The target is the molybdopterin synthase catalytic subunit from Alphaproteobacteria.

Target sequence: MIRIQTEPLSPGEWLETFSRDRETTGAVASFTGLTRGGAGIERLVLDAYPGFTETVMEGIEAEARDRFEVQDVLAVHRWGPIGVGEPIIFVAVAAAHRRAAFEACDFLMDQFKVRAPFWKKEEGPDGVRWVEPRLQDHDDLARWAPGTL

Starting binder sequence: MSKKEFKKIFKEIKKLIKEYEKKGKTFFEVFEALLRKFSREELLDFFEEFAKEIGMEMLYNFVKKVKKSNKKKKSKKFIFHFLWFLVYHFLQ

Predicted structure:
């Protein structure tokens, strides 16, 4: 299940609900990404394109399911205005074994960070401006390339 | 869209993405250059055919929905997001 929303995330509740009533699951791995503060930043504004953003993320989920032996995936990404310290993404993966759960969760986070279409906005005297996307995150993707160690 | 038109647009987008990667152009510069070279309709037709070619049926249907919109501002925002999706595809 892939979702995007502007409402606050509920990672604790979702982890509990996601983990319940599973008969063949040996592991659930999860990740909660938080909005970091610094340099006087009090909030982040993310833009997304509803429908399109989810479709791209669902393609990434399908890649994870093809690559790892996973039983279920929940990913919820927040967009719009997000305060410092607030959750911005929650990912949970259920699998029969610990390794698949952890690796798929880590894979999904690496892919979402680079490939999911979310854009930071800056507010200035001339209006709202998008922050230039970065290519330097490609090193995280390279660790998942076939034939690496 | 004809095969010739598709290949022409595909080559130009690939060239522009390489300028972003290797020649110090920003993503915004590449996006504006794309809008100068091709109409909104040409780009949306290209995105539709590209989504079909890569087998992403939900993306194909979404592009068709955007093409039916009369809102110029909404389609420009969609083109921006789709271009970034293509950056990943072409750099692989």

Every structure and outcome here comes from computational prediction, assessed at the binding interface, and none has been measured.

## Step 1: F62→R and F82→Y

Does swapping the binder's F62→R and F82→Y lose or gain predicted affinity relative to the parent sequence, meaning the best design so far?

Result: It loses predicted affinity. In the parent, F62 on binder helix 4 rests against target Y49, G51 and F52, and F82 on helix 5 also meets that F52. The variant cannot be placed reliably. Both swaps bring polarity to an aromatic patch, so either could be responsible.

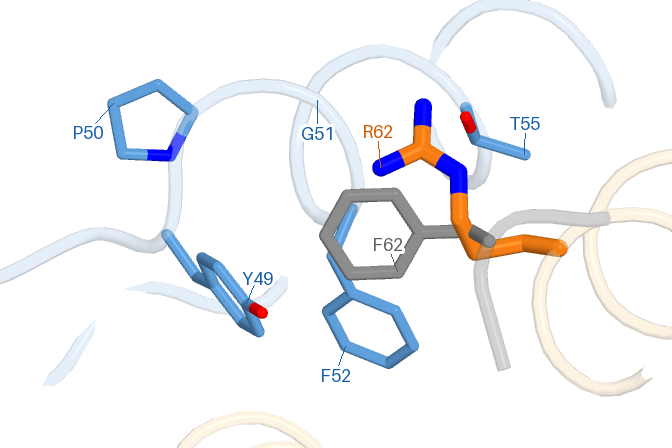
F62→R near target Y49, G51 and F52, with the old side chain gray, the new one orange and target residues blue. The close-ups each come from a single predicted structure, whose polar contacts are dashed; a bond that most other predictions lack is treated as absent in the text.

## Step 2: K77→N and F78→Y

Is K77→N with F78→Y neutral for predicted binding?

Result: No, it is modelled as detrimental. On binder helix 5, K77 forms a salt bridge with target D47, while F78 lies against target Y49 and F52. Asparagine lacks the charge for that bridge, and tyrosine adds a hydroxyl, but an uncertain binding position leaves the cause open.

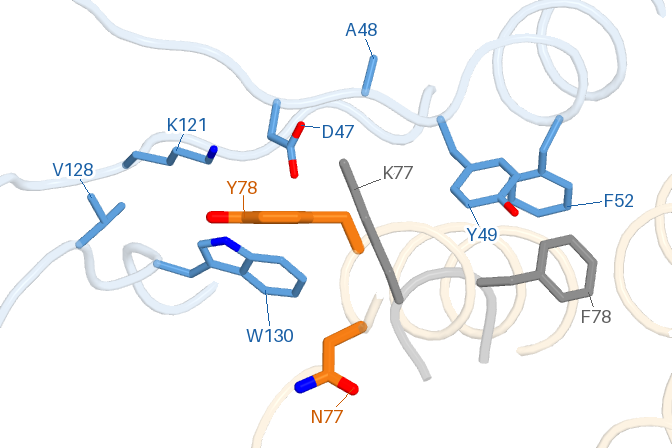
K77→N and F78→Y laid onto the parent's pose, near target D47, Y49 and F52.

## Step 3: F28→N and F78→R

Is the F28→N, F78→R variant expected to hold the target more tightly?

Result: Seemingly not; its predicted grip loosens. The parent's F28, on helix 2, touches target W130 and E132. The variant has no dependable placement, perhaps because polar side chains replace two contacting rings at once.

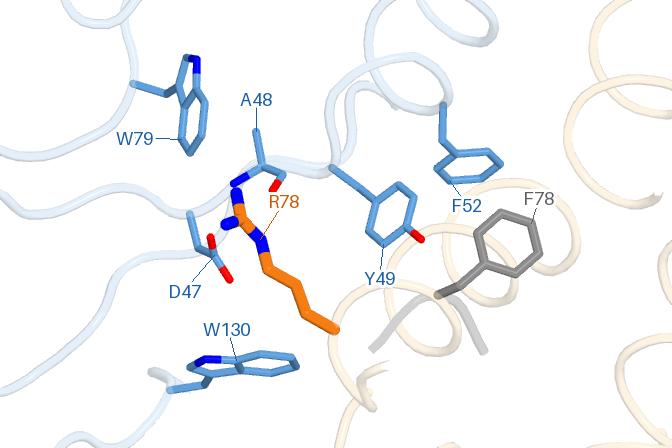
F78→R laid onto the parent's pose, near target Y49 and F52.

## Step 4: F27→E and H81→M

Is F27→E with H81→M predicted to improve on the parent sequence?

Result: No, it is a setback. Binder F27 touches target P133 and makes a backbone hydrogen bond to E132. Binder H81 nestles among target A48, Y49, F52 and W119, hydrogen-bonding to the last. The new pose is unresolved, though glutamate might repel target E132, and methionine lacks histidine's ring and polar nitrogens.

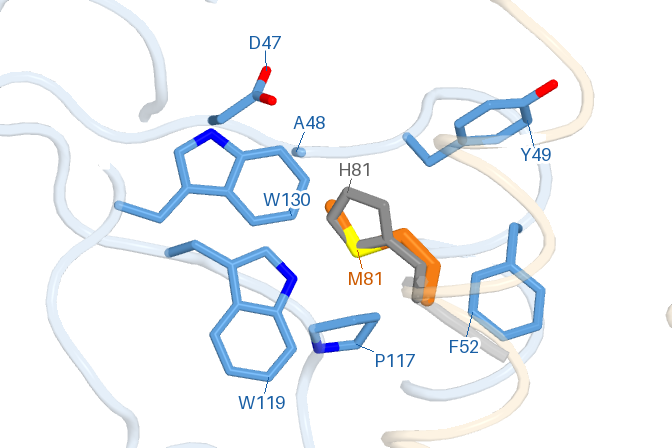
H81→M laid onto the parent's pose, near target A48, Y49, F52 and W119.

## Step 5: F82→Y

Does F82→Y alone lose or gain predicted affinity?

Result: It loses predicted affinity. Binder F82 leans on target F52, and one added hydroxyl is enough to make the binding position uncertain. The site may lack room or a partner for that group. This swap could account for step 1, leaving the effect of R62 unknown.

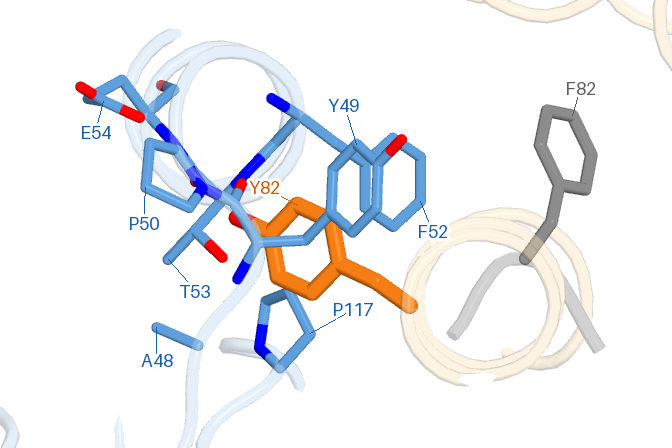
F82→Y laid onto the parent's pose, near target Y49 and F52.

## Step 6: L59→I and W84→Y

Is L59→I with W84→Y a neutral change in the model?

Result: No, it benefits predicted binding, and both swaps carry forward. Binder I59 keeps leucine's contacts with target F52 and T55. On helix 5, Y84 retains tryptophan's hydrogen bond to the target's V114 backbone and its contact with P133, while trading W119 for V114, R115, A116 and P117. The smaller ring may fit this loop better, although neither swap is tested alone. Binder H81 loses its hydrogen bond to target W119.

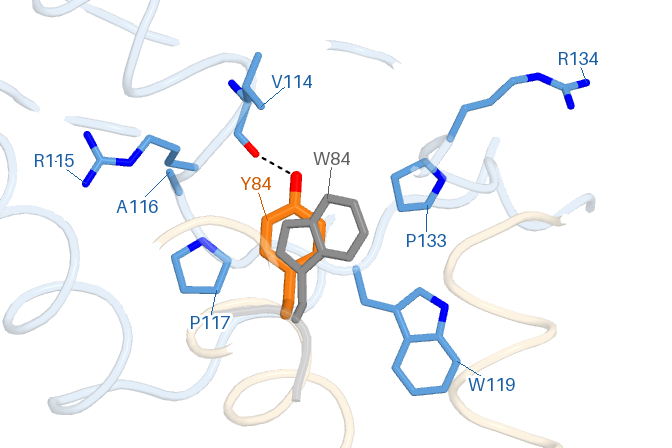
W84→Y beside target V114, R115, P117 and P133.

## Step 7: F78→Y

Does the F78→Y variant hold on more tightly in the prediction?

Result: Seemingly not; its modelled grip loosens greatly. The parent's F78 sits against target Y49 and F52, whereas the variant finds no trustworthy pose. As at binder position 82, a hydroxyl appears unwelcome, possibly because burying it is costly.

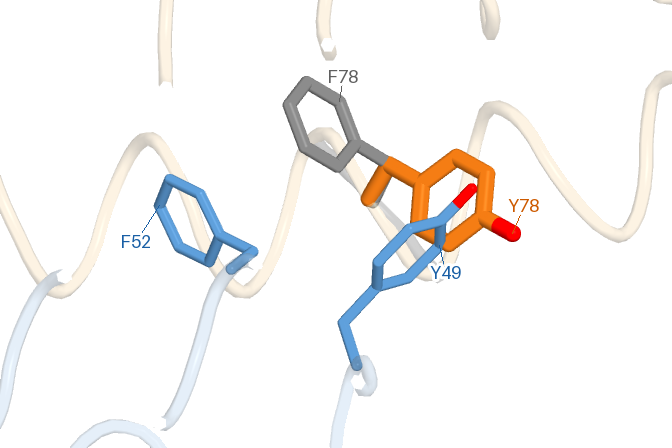
F78→Y laid onto the parent's pose, beside target Y49 and F52.

## Step 8: F80→R

Is F80→R predicted to be an improvement on the parent sequence?

Result: Yes, an improvement, and R80 joins the parent. On binder helix 5, F80 touches only target W119. Arginine preserves that contact and adds a salt bridge to D47. Its long chain and charged tip seem to suit these neighboring aromatic and acidic strand residues.

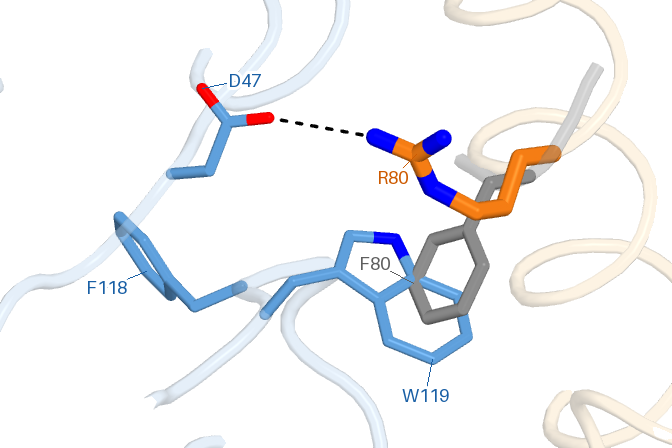
F80→R beside target D47 and W119.

## Step 9: F78→M and Y84→F

Does F78→M with Y84→F lose or gain predicted affinity?

Result: It loses a great deal of predicted affinity. Binder M78 still reaches target Y49 and F52, but without an aromatic face. Binder F84, lacking the hydroxyl, gives up the hydrogen bond to target V114 and contact with V114 and P133. Either loss could matter.

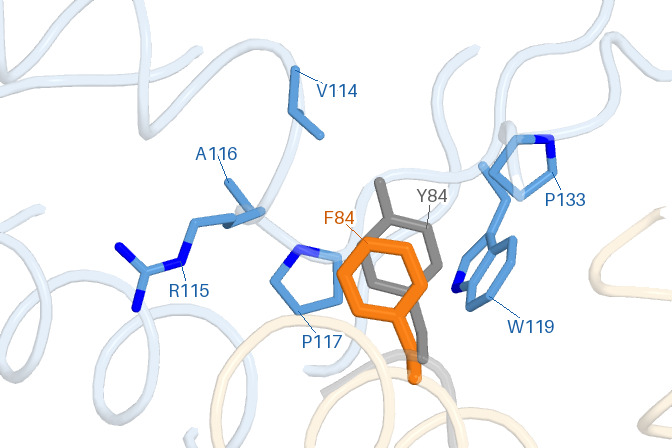
Y84→F near target V114, P117 and P133.

## Step 10: F28→L and F62→D

Is F28→L with F62→D neutral as far as computed binding goes?

Result: No, it is predicted to be strongly detrimental. In the parent, F28 touches target E132, and F62 covers target Y49, G51 and F52. The variant's placement is unreliable. A short, charged aspartate seems a poor match for that aromatic surface, but L28 may contribute.

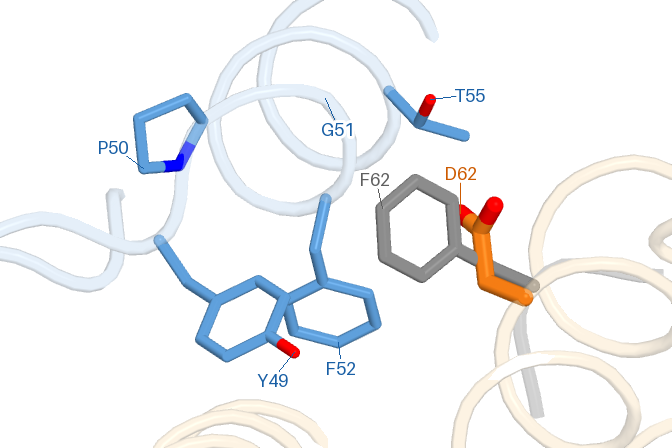
F62→D laid onto the parent's pose, near target Y49, G51 and F52.

## Step 11: I59→L and R80→K

Is the I59→L, R80→K variant expected to hold on more tightly?

Result: Seemingly not; its predicted grip is far looser. Binder L59 still meets target F52 and T55, and K80 keeps both the D47 salt bridge and the W119 contact. Binder Y88 loses touch with target H138, but the contacts hardly explain so large a drop.

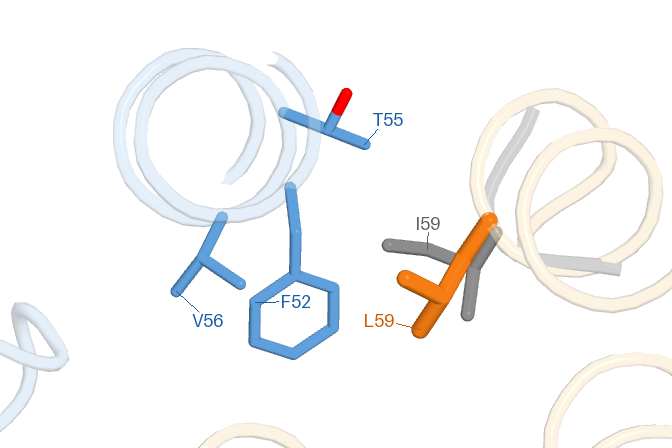
I59→L beside target F52, T55 and V56.

## Step 12: F85→S

Is F85→S predicted to improve on the parent sequence?

Result: No, it is a large setback. From binder helix 5, F85 presses against F52 and V56 on a target helix. Serine only grazes target F52 and R115, probably leaving a hydrophobic gap that new contacts elsewhere cannot offset.

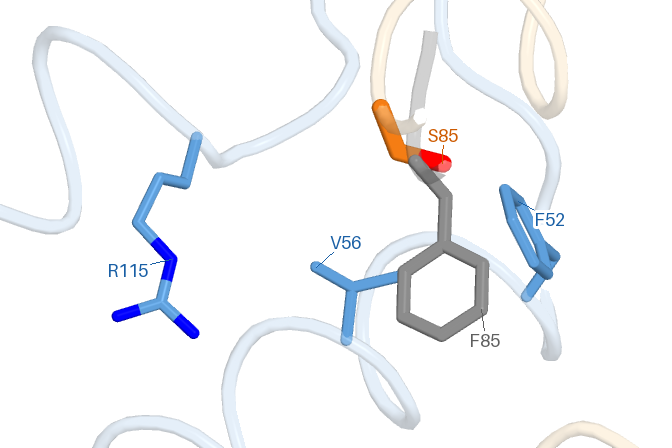
F85→S near target F52, V56 and R115.

## Step 13: F82→W and Y88→F

Does F82→W with Y88→F lose or gain predicted affinity?

Result: Predicted affinity falls sharply. The parent's Y88, on helix 5, touches target V114 and H138 and hydrogen-bonds to the R134 backbone. Phenylalanine lacks its hydroxyl, while tryptophan at binder position 82 may crowd target F52. With no credible pose, the two effects cannot be separated.

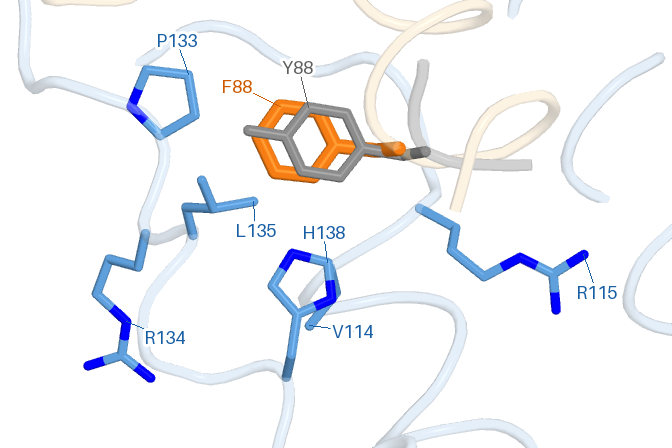
Y88→F near target V114, R134 and H138.

## Step 14: I17→V and H81→Y

Is I17→V with H81→Y neutral for predicted binding?

Result: No, it is modelled as beneficial, and both swaps are kept. On binder helix 1, position 17 only brushes target L135 either way. Binder Y81 keeps histidine's contacts, reaches target P117, and adds hydrogen bonds to D47 and the backbone of D47 and A48. That makes tyrosine the likelier contributor, though it is not tested alone.

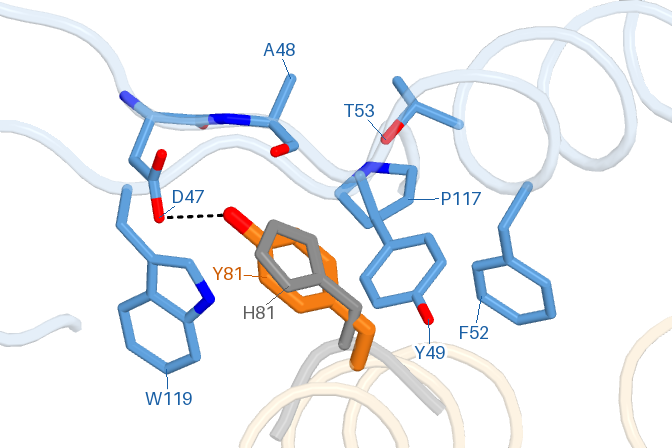
H81→Y among target D47, A48, Y49, F52, P117 and W119.

## Step 15: M58→K and H89→T

Is the M58→K, H89→T variant expected to hold on more tightly?

Result: Seemingly yes, so both swaps enter the parent. On binder helix 4, M58 scarcely reaches target T55 and E58, whereas K58 rests against T55 and forms a salt bridge with E58. On helix 5, T89 keeps a hydrogen bond to target R115 but sheds histidine's other contacts with V56, I60 and R115. The new charge pair may outweigh those losses, or threonine may itself help.

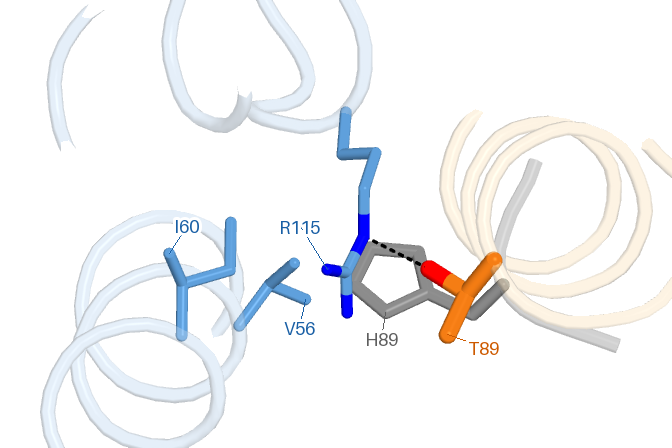
H89→T near target V56, I60 and R115.

## Step 16: K74→E and Y88→F

Is K74→E with Y88→F predicted to improve on the parent sequence?

Result: No, they are roughly equal, and the parent stays. Binder E74 touches and hydrogen-bonds to target Y49, which lysine only skims. Binder F88 loses the hydrogen bond to target R134 and shifts from R115 to P133, R134 and L135. Gains and losses may cancel.

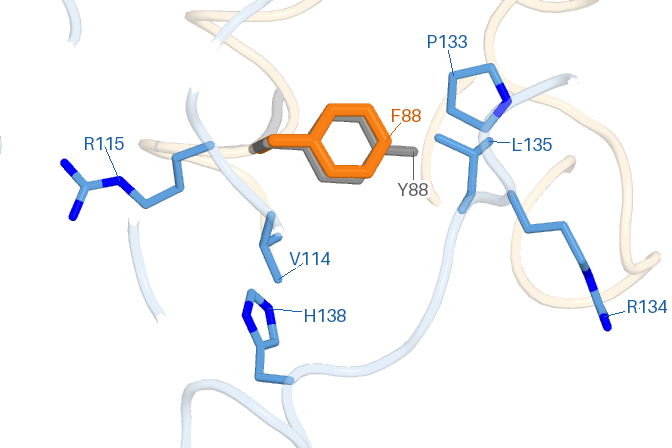
Y88→F near target R115, P133, R134 and L135.

## Step 17: E32→K and Y88→F

Does E32→K with Y88→F lose or gain predicted affinity?

Result: Neither, so the parent is unchanged. Binder position 32, on helix 2, makes no lasting target contact with either side chain. Binder F88 again loses the bond to target R134 and now touches only P133. The hydroxyl therefore looks dispensable here, which points toward W82 as the trouble in step 13, although that parent differed.

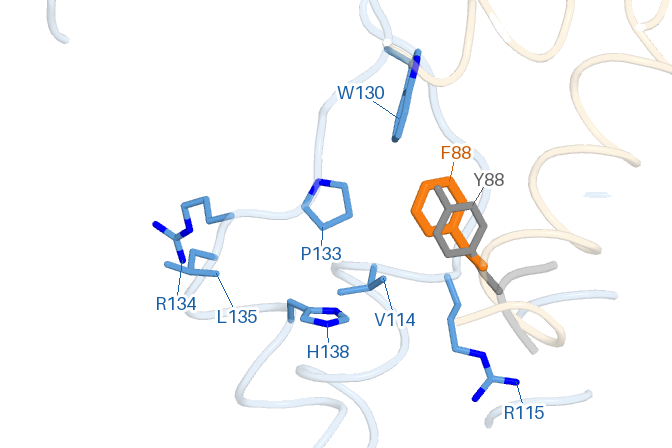
Y88→F near target R115, P133 and R134.

## What this target wants

The best design comes from step 15 and carries I17→V, M58→K, L59→I, F80→R, H81→Y, W84→Y and H89→T. It is predicted to bind far better than the start, with a confidently modelled interface.

Final binder sequence: MSKKEFKKIFKEIKKLVKEYEKKGKTFFEVFEALLRKFSREELLDFFEEFAKEIGMEKIYNFVKKVKKSNKKKKSKKFIRYFLYFLVYTFLQ

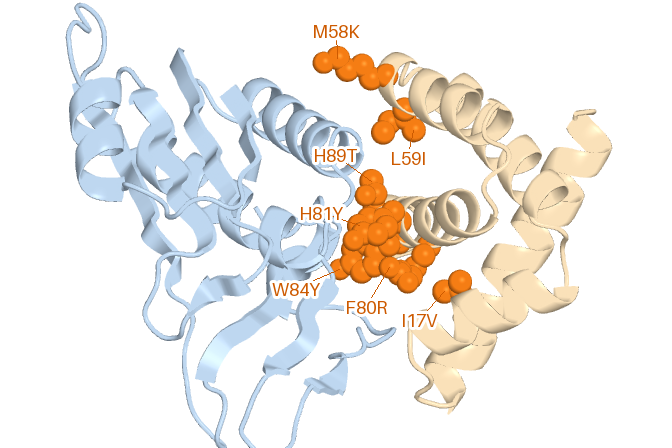
The final complex, with the target pale blue, the binder pale orange and side chains that differ from the start as orange spheres.

The predictions favor a hydrophobic cluster around target F52, supplied by binder I59, F62, F78, F82 and F85. Single swaps support phenylalanine at 78, 82 and 85, while the evidence at 59 and 62 comes from pairs. Binder F27 and F28 add rings against target W119.

Around that cluster, the favored side chains meet specific polar partners. Binder Y81 bonds to target D47 and A48, Y84 to the V114 backbone, and T89 to R115. Binder K77 and R80 pair with target D47, and binder K58 with target E58. Position 88 appears to accept tyrosine or phenylalanine.

The predictions argue against adding a hydroxyl at binder 78 or 82 and against shrinking 85 to serine. Less directly, they disfavor charges in the hydrophobic cluster and removing the hydroxyl at 84. Even conservative swaps need checking, since I59→L with R80→K keeps the same partners yet is predicted to bind far worse.